The target is a phosphate transport regulator, possibly a single domain of it, with the sequence: MAKFSIIPKEEKFFDLIEVSAANMVKAAEALKDLVENWGEIHEKVLKIVELEHAGDSVTHQIIAMLHRSFVTPFDREDIALLAHSMDDVVDFIHSAADYMLLYKVGQPGGRVRELAGIILEATKEVAAAAPKLRQKAGLKQLLEHCIEINRLENLADQAYRSALVELFEEYDMVDIIKWREIYDSMESATDRCEDVANVFEGVALKNA

The starting binder is a nanobody, numbered sequentially along its chain: EVQLVESGGGLVQAGGSLRLSCVASGIILSLHDIAWYRQPPGNERDWVATIHRDLKGYADSVKGRFTVSRDNAKNTLYLQMNSLEPEDTATYYCWDKGTDIWGQGTLVTVSS

Modelled complex:
């Protein structure tokens, strides 16, 4: 049982950031499951919708607590940017899944599954990094996570560009339009993971 | 200008039911991702339910008891709350994700 009156406000900021990061991993897992185990699409997209709103709720709690707190564990602007950037990752995961349902696309191909896998690994790296924020000894490890997140974003960018080339060469016009929207959303999710890494880097450097 | 106006709150006995309304202006609700939130006294706002096109999502604490719906002709979002418990006592807000606009809230008090 959580004891709200006993937990210092500084600890609660870190706790909420870690909850948001964990939720992001769940959203990425749900996306990967959707594209790899194609079926029950309505139900799987609904799960992602629920995770997106659970994430929105945590983000609102962080921002509300930020406005009420006289003292924060690190720069207010960095806390807000971190919260919003993590929320954006889940928003783009949701957008990708939503377009798949809306456009009634067929079986996702290998590039879709590849990108979903990279998104999941990037979100896992963010979630592994988040606990390092509260630890002075952990700030160096935080930078190591940032390097890996940047590497994963580069892999996603390469997979995305290859997918676009294949899309224009191998698909008809309707499928190109549909899948370009989906690929754009998936690549955007990894871009937002890089944004999170940039915030982590800034926090580590400011507090080293 | 986007406005969301909640209504329908009040005092209700435990086990009872209440229907909240959220009337929107400046947006077409059927094109938006709209959610109900609640803020219990002394606590943070928590997500309750959402409607996005045909998809209706619920927080675990209200699944099976609360139902979200929309009347497109009236541009109105509803929250049907059944089997109310004292823990459901809160100010209820609707929120539009796309515009980040909140209503002013409607108070629901559930007495034992």
């Amino acid at each position: 049982m959580a004891k709200f009156s006993i937990i210092p406000k500084e600890e609660k900021f870190f706790d909420l950031i870690e909850v948001s990061a964990a939720n992001m991993v769940k959203a990425a897992e749900a996306l990967k499951d959707l594209v790899e185990n194609w079926g029950e699409i309505h139900e799987k997209v609904l799960k992602i919708v629920e995770l997106e709103h659970a994430g929105d709720s945590v983000t609102h709690q962080i921002i509300a607590m930020l406005h009420r707190s006289f003292v924060t564990p690190f720069d207010r602007e960095d806390i807000a940017l971190l919260a919003h950037s993590m929320d954006d990752v889940v928003d783009f995961i949701h957008s990708a899944a939503d377009y798949m349902l809306l456009y009634k696309v067929g079986q996702p191909g290998g590039r879709v599954r590849e990108l979903a896998g990279i998104i999941l690994e990037a979100t896992k790296e963010v979630a592994a990094a988040a606990p390092k924020l509260r630890q002075k000894a952990g700030l160096k490890q935080l930078l190591e996570h940032c390097i890996e997140i940047n590497r994963l974003e580069n892999l996603a960018d390469q997979a995305y560009r290859s997918a676009l080339v294949e899309l224009f060469e191998e698909y008809d016009m309707v499928d190109i339009i549909k899948w370009r929207e989906i690929y754009d959303s998936m690549e955007s999710a990894t871009d937002r993971c890089e944004d999170v890494a940039n915030v982590f880097e800034g926090v580590a450097l400011k507090n080293a | 200008e986007v406005q969301l106006v909640e209504s329908g709150g009040g005092l209700v006995q435990a086990g009872g039911s209440l229907r909240l309304s959220c009337v929107a202006s400046g947006i077409i609700l059927s094109l938006h991702d709209i959610a109900w939130y609640r803020q219990p006294p002394g606590n943070e706002r928590d997500w309750v339910a959402t409607i996005h096109r045909d998809l209706k999502g619920y927080a675990d604490s209200v699944k099976g008891r609360f139902t979200v719906s929309r009347d497109n002709a009236k541009n109105t979002l509803y929250l049907q709350m059944n089997s109310l418990e004292p823990e459901d006592t809160a100010t209820y807000y609707c929120w539009d994700k796309g515009t980040d606009i909140w209503g002013q809230g409607t108070l629901v008090t559930v007495s034992s």

All structures and effects on binding described here are computed, and none has been measured.

The first mutant combines K56R in CDR2 with D100M in CDR3. The binder's Lys56 only grazes the target's Leu46, and its Asp100 has no lasting contact. The pair is predicted to weaken binding severely, leaving no reliable pose. Such sparse contacts do not explain the loss, and the starting design remains the running best.

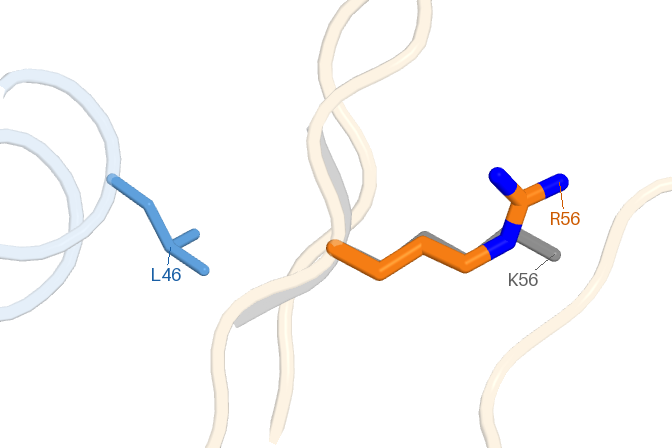
K56R beside the target's Leu46, with the old side chain in gray, the new one in orange and target residues in blue. Throughout, dashed lines are the polar contacts of just the one model drawn; the text follows the consensus of the predictions, so the two can differ.

R53K and L55M change two CDR2 residues: Arg53, which forms a salt bridge with the target's Asp98, and Leu55, which rests against the target's His42 and Leu101. This mutant is a far poorer predicted binder and cannot be placed with confidence. Charge and hydrophobicity are preserved, so side-chain shape may matter at one or both sites.

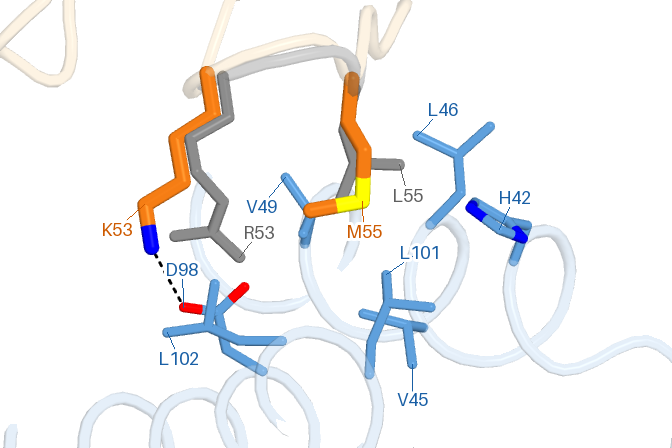
L55M and R53K, with the target's His42, Leu46, Asp98 and Leu101.

K56V comes with G57M, replacing a lysine that brushes the target's Leu46 and a glycine that lightly meets its Leu46 and Glu50. The modelled interface deteriorates sharply, and the pose becomes uncertain. A methionine may not fit where glycine sat, although valine could also be responsible.

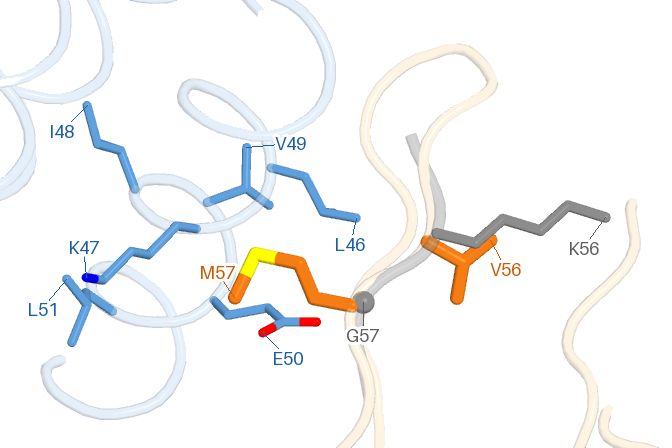
G57M and K56V laid onto the earlier pose, near the target's Leu46 and Glu50.

L55W alone enlarges the leucine lying against the target's His42 and Leu101. It is predicted to be very harmful, and no convincing pose emerges. The indole ring is probably too bulky for this patch.

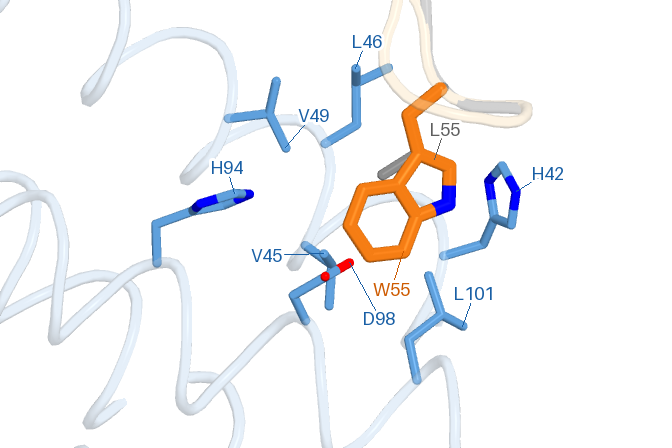
L55W overlaid on the earlier pose, with the target's His42, Leu46 and Leu101.

The next mutant pairs T50I with K97S. The binder's Thr50, in CDR2, touches and hydrogen-bonds to the target's His53, while Lys97, in CDR3, makes salt bridges to the target's Glu52, Asp56 and Asp91. Predicted binding weakens greatly, with no dependable pose. Isoleucine cannot supply the hydrogen bond and serine has no charge, so either swap could account for it.

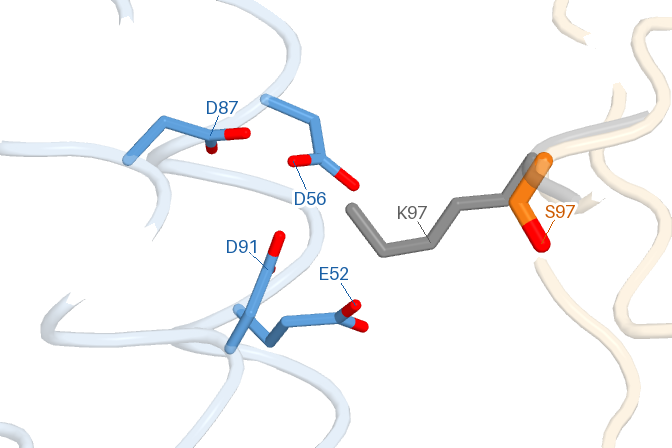
K97S on the earlier pose, facing the target's Glu52, Asp56 and Asp91.

R53L on its own replaces the arginine paired with the target's Asp98. The result is a poorer predicted binder. Leucine only skims the target's Asp98 and Leu102, and the binder's Tyr37 also loses its hydrogen bond to the target's His60. A weak hydrophobic contact apparently cannot make up for the salt bridge.

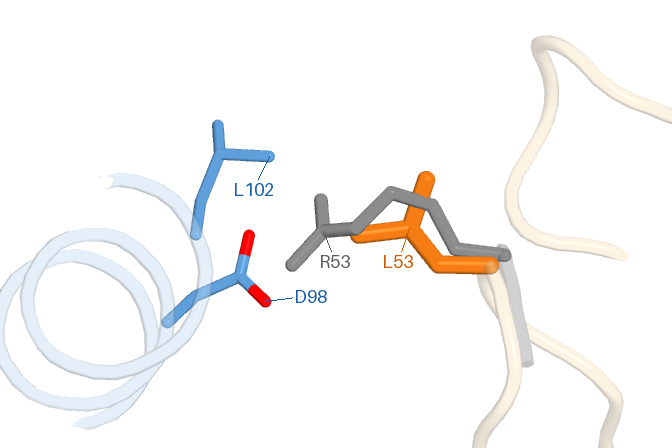
R53L next to the target's Asp98 and Leu102.

R53M changes that same partner of Asp98, while W95H replaces a CDR3 tryptophan that leans on the target's His60. Together they are predicted to be highly harmful, and the binder has no settled position. Losing the charge, shrinking the aromatic surface, or both could be the cause.

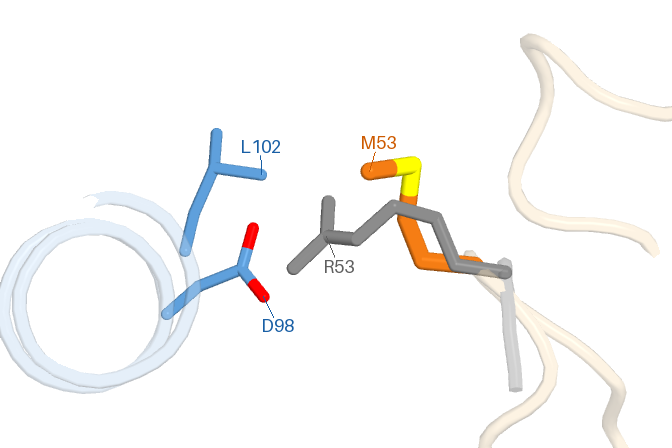
R53M superimposed on the earlier pose, with the target's Asp98 and Leu102.

K97F puts an aromatic ring in place of the lysine that bridges the target's Glu52, Asp56 and Asp91. The modelled interface deteriorates badly, to the point that no pose is trustworthy. Phenylalanine offers these clustered carboxylates no countercharge, which is the likely problem.

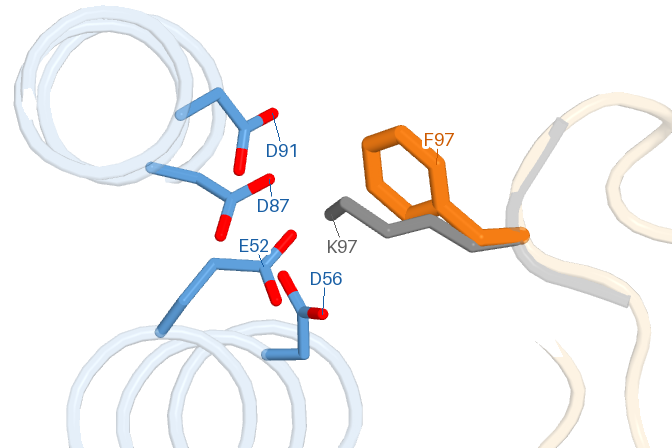
K97F laid onto the earlier pose, among the target's Glu52, Asp56 and Asp91.

R53L returns with L55V, altering both the salt bridge to the target's Asp98 and the packing against its His42 and Leu101. This is a much poorer predicted binder, without a credible pose. R53L alone costs less, suggesting that valine adds to the damage, perhaps by being too short.

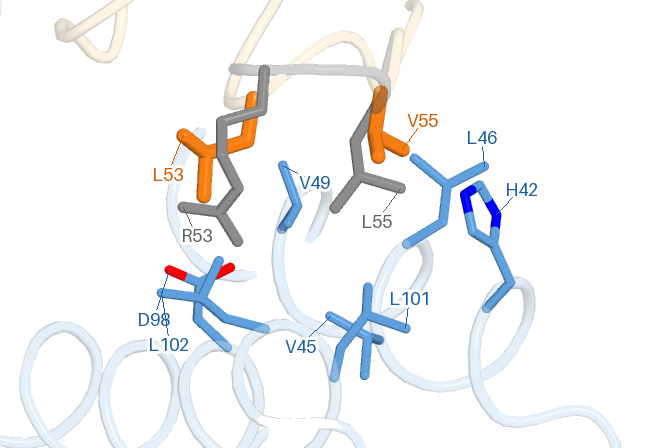
L55V and R53L on the earlier pose, with the target's His42, Asp98, Leu101 and Leu102.

D33L and L55H are tried together. The binder's Asp33, in CDR1, hydrogen-bonds to the target's His53 but lies near the like-charged Glu52; Leu55 contacts the target's His42 and Leu101. The swaps are predicted to weaken binding drastically, and the pose is unresolved. Any relief from repulsion may be outweighed by the lost hydrogen bond or by a polar ring on a largely hydrophobic patch.

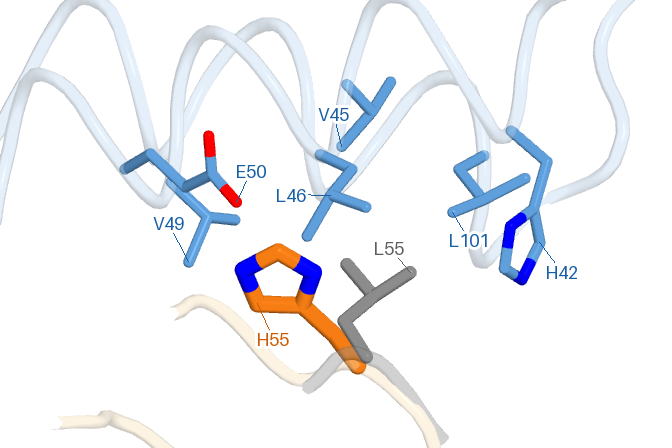
L55H overlaid on the earlier pose, near the target's His42, Leu46 and Leu101.

T50S and R53S put serine in place of the threonine bonded to the target's His53 and the arginine paired with its Asp98. The modelled interface deteriorates steeply and yields no reliable pose. Serine keeps a hydroxyl at position 50 but cannot form a salt bridge at 53; their separate effects are unknown.

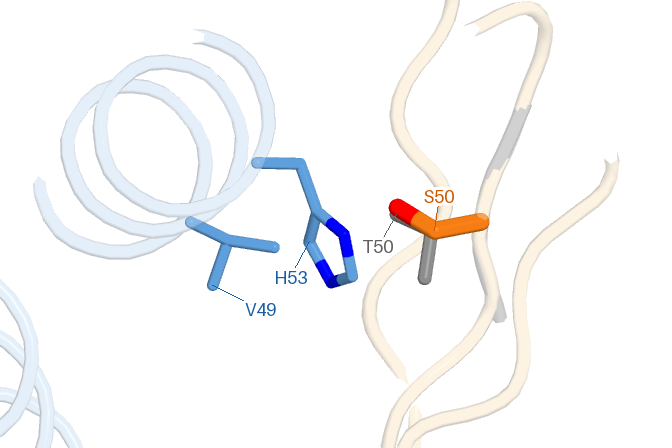
T50S on the earlier pose, beside the target's Val49 and His53.

T50K alone lengthens the residue that touches and hydrogen-bonds to the target's His53. It is predicted to be severely harmful, with the binder's placement left uncertain. A long, charged side chain probably does not fit this close contact.

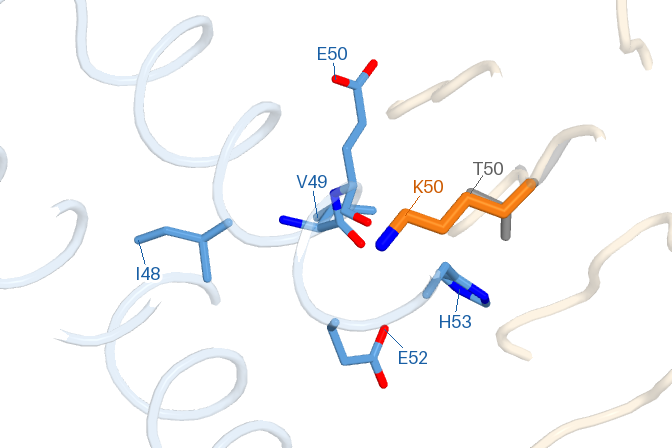
T50K superimposed on the earlier pose, with the target's Val49, Glu52 and His53.

K97P replaces the lysine held by the target's Glu52, Asp56 and Asp91. The mutant is a far poorer predicted binder and again lacks a convincing pose. Proline may distort CDR3, but the feature it shares with serine and phenylalanine here is the missing positive charge.

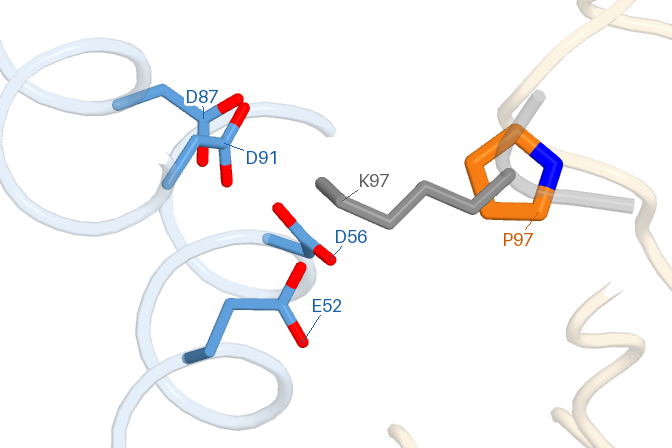
K97P laid onto the earlier pose, opposite the target's Glu52, Asp56 and Asp91.

H52R changes a CDR2 histidine that makes only glancing contact with the target's His94 and Asp98. The swap is predicted to be harmless but brings no clear gain, so the starting design stays the running best. Arginine lies against His94 and forms a salt bridge with Asp98. That bridge may add little because the binder's Arg53 already pairs with the same aspartate.

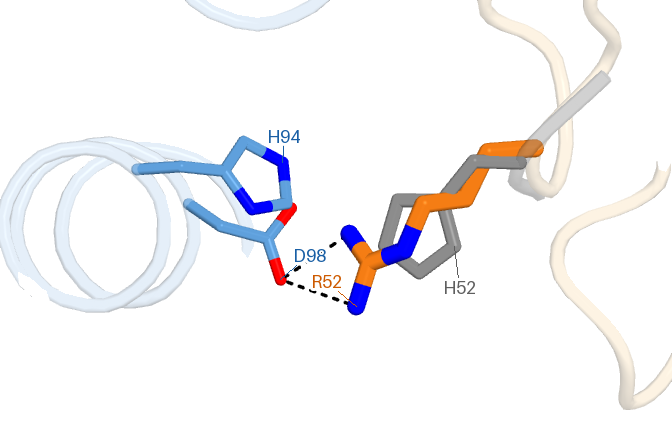
H52R with the target's His94 and Asp98.

K56A is combined with Y58M in CDR2. The binder's Lys56 grazes the target's Leu46, and Tyr58 makes a backbone hydrogen bond with the target's Glu50. The modelled interface improves, and this mutant becomes the running best. Alanine still brushes Leu46 and methionine keeps the backbone bond, so the contacts explain neither the gain nor which swap provides it.

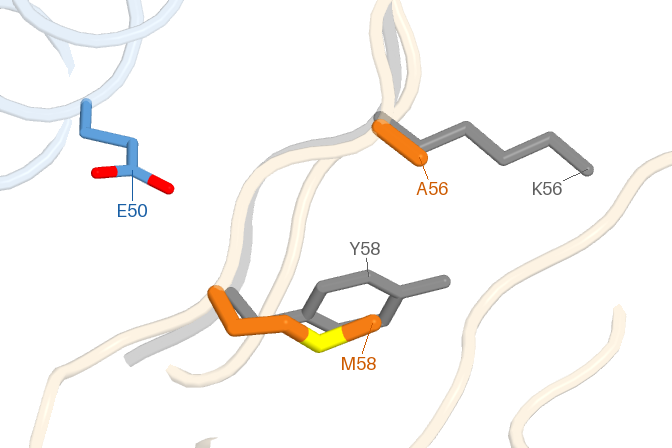
Y58M and K56A, with the target's Glu50.

On that background, I28T changes a CDR1 residue with no persistent target contact, and M58R replaces the methionine backbone-bonded to the target's Glu50. The pair is predicted to strengthen binding, and both swaps are carried forward. Thr28 makes no stable contact either, and Arg58 retains the backbone bond. A positive charge might suit the acidic surface nearby, but no new salt bridge appears and the two swaps are not tested separately.

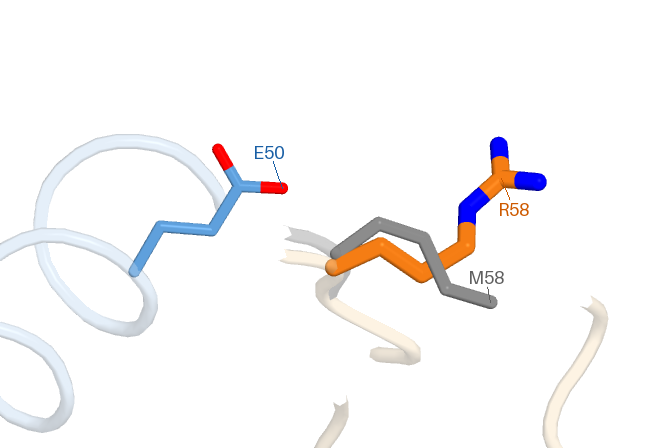
M58R beside the target's Glu50.

T50N is then made on the new running best, where Thr50 touches and hydrogen-bonds to the target's His53. The mutant is a better predicted binder, and the swap is kept. Asparagine preserves both interactions, although the binder's His52 loses a hydrogen bond that it makes to the target's Asp98 in the preceding design. The compact amide may meet His53 at a more favorable angle, but the contacts alone do not show why it helps.

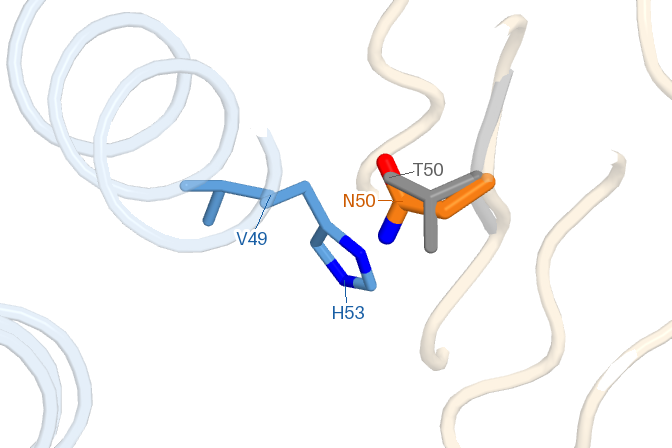
T50N with the target's Val49 and His53.

The best design overall carries I28T, T50N, K56A and Y58R. It is a far better predicted binder than the starting design, and its interface is modelled with confidence. Its sequence is: EVQLVESGGGLVQAGGSLRLSCVASGITLSLHDIAWYRQPPGNERDWVANIHRDLAGRADSVKGRFTVSRDNAKNTLYLQMNSLEPEDTATYYCWDKGTDIWGQGTLVTVSS

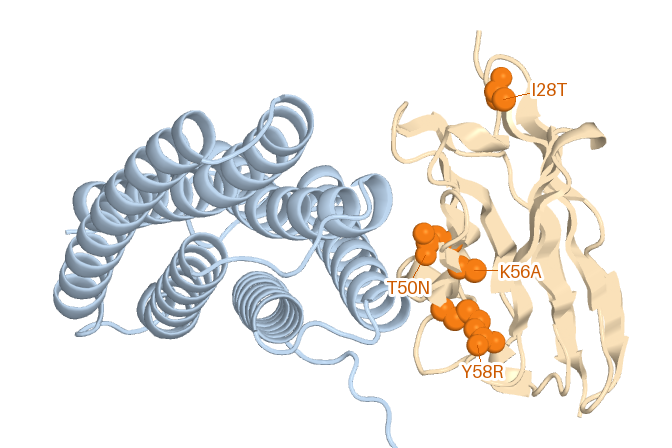
The final complex, with the target in pale blue, the binder in pale orange and the side chains that differ from the start as orange spheres.

On this helical, acidic face of the target, the predictions favor positive charge at two binder positions: Lys97 for the cluster of Glu52, Asp56 and Asp91, and Arg53 for Asp98. They also favor leucine at 55, against the target's His42, Leu46 and Leu101, and a compact hydrogen-bonding residue at 50 for the target's His53, with asparagine the best of those tried. The binder's Asp33 bonds to that histidine too. Position 58 reaches the target's Glu50 through a backbone bond and accepts varied side chains; the best design has arginine there, with alanine at 56 and threonine at 28.

The rest of the modelled interface comes largely from the framework and is mostly untested. The binder's Tyr37, Trp102 and CDR3 Trp95 gather on the target's His60, and its Trp47 lies over the target's Glu50 and His53. Its Glu44 and Lys63 form salt bridges with the target's Arg68 and Glu50, respectively.

The predictions argue against removing the charge at 53 or 97, putting a long charged residue at 50, or adding bulk at 55, where every mutant lacking leucine fares badly. They also give no reason to expect that a second salt bridge to Asp98 will strengthen binding.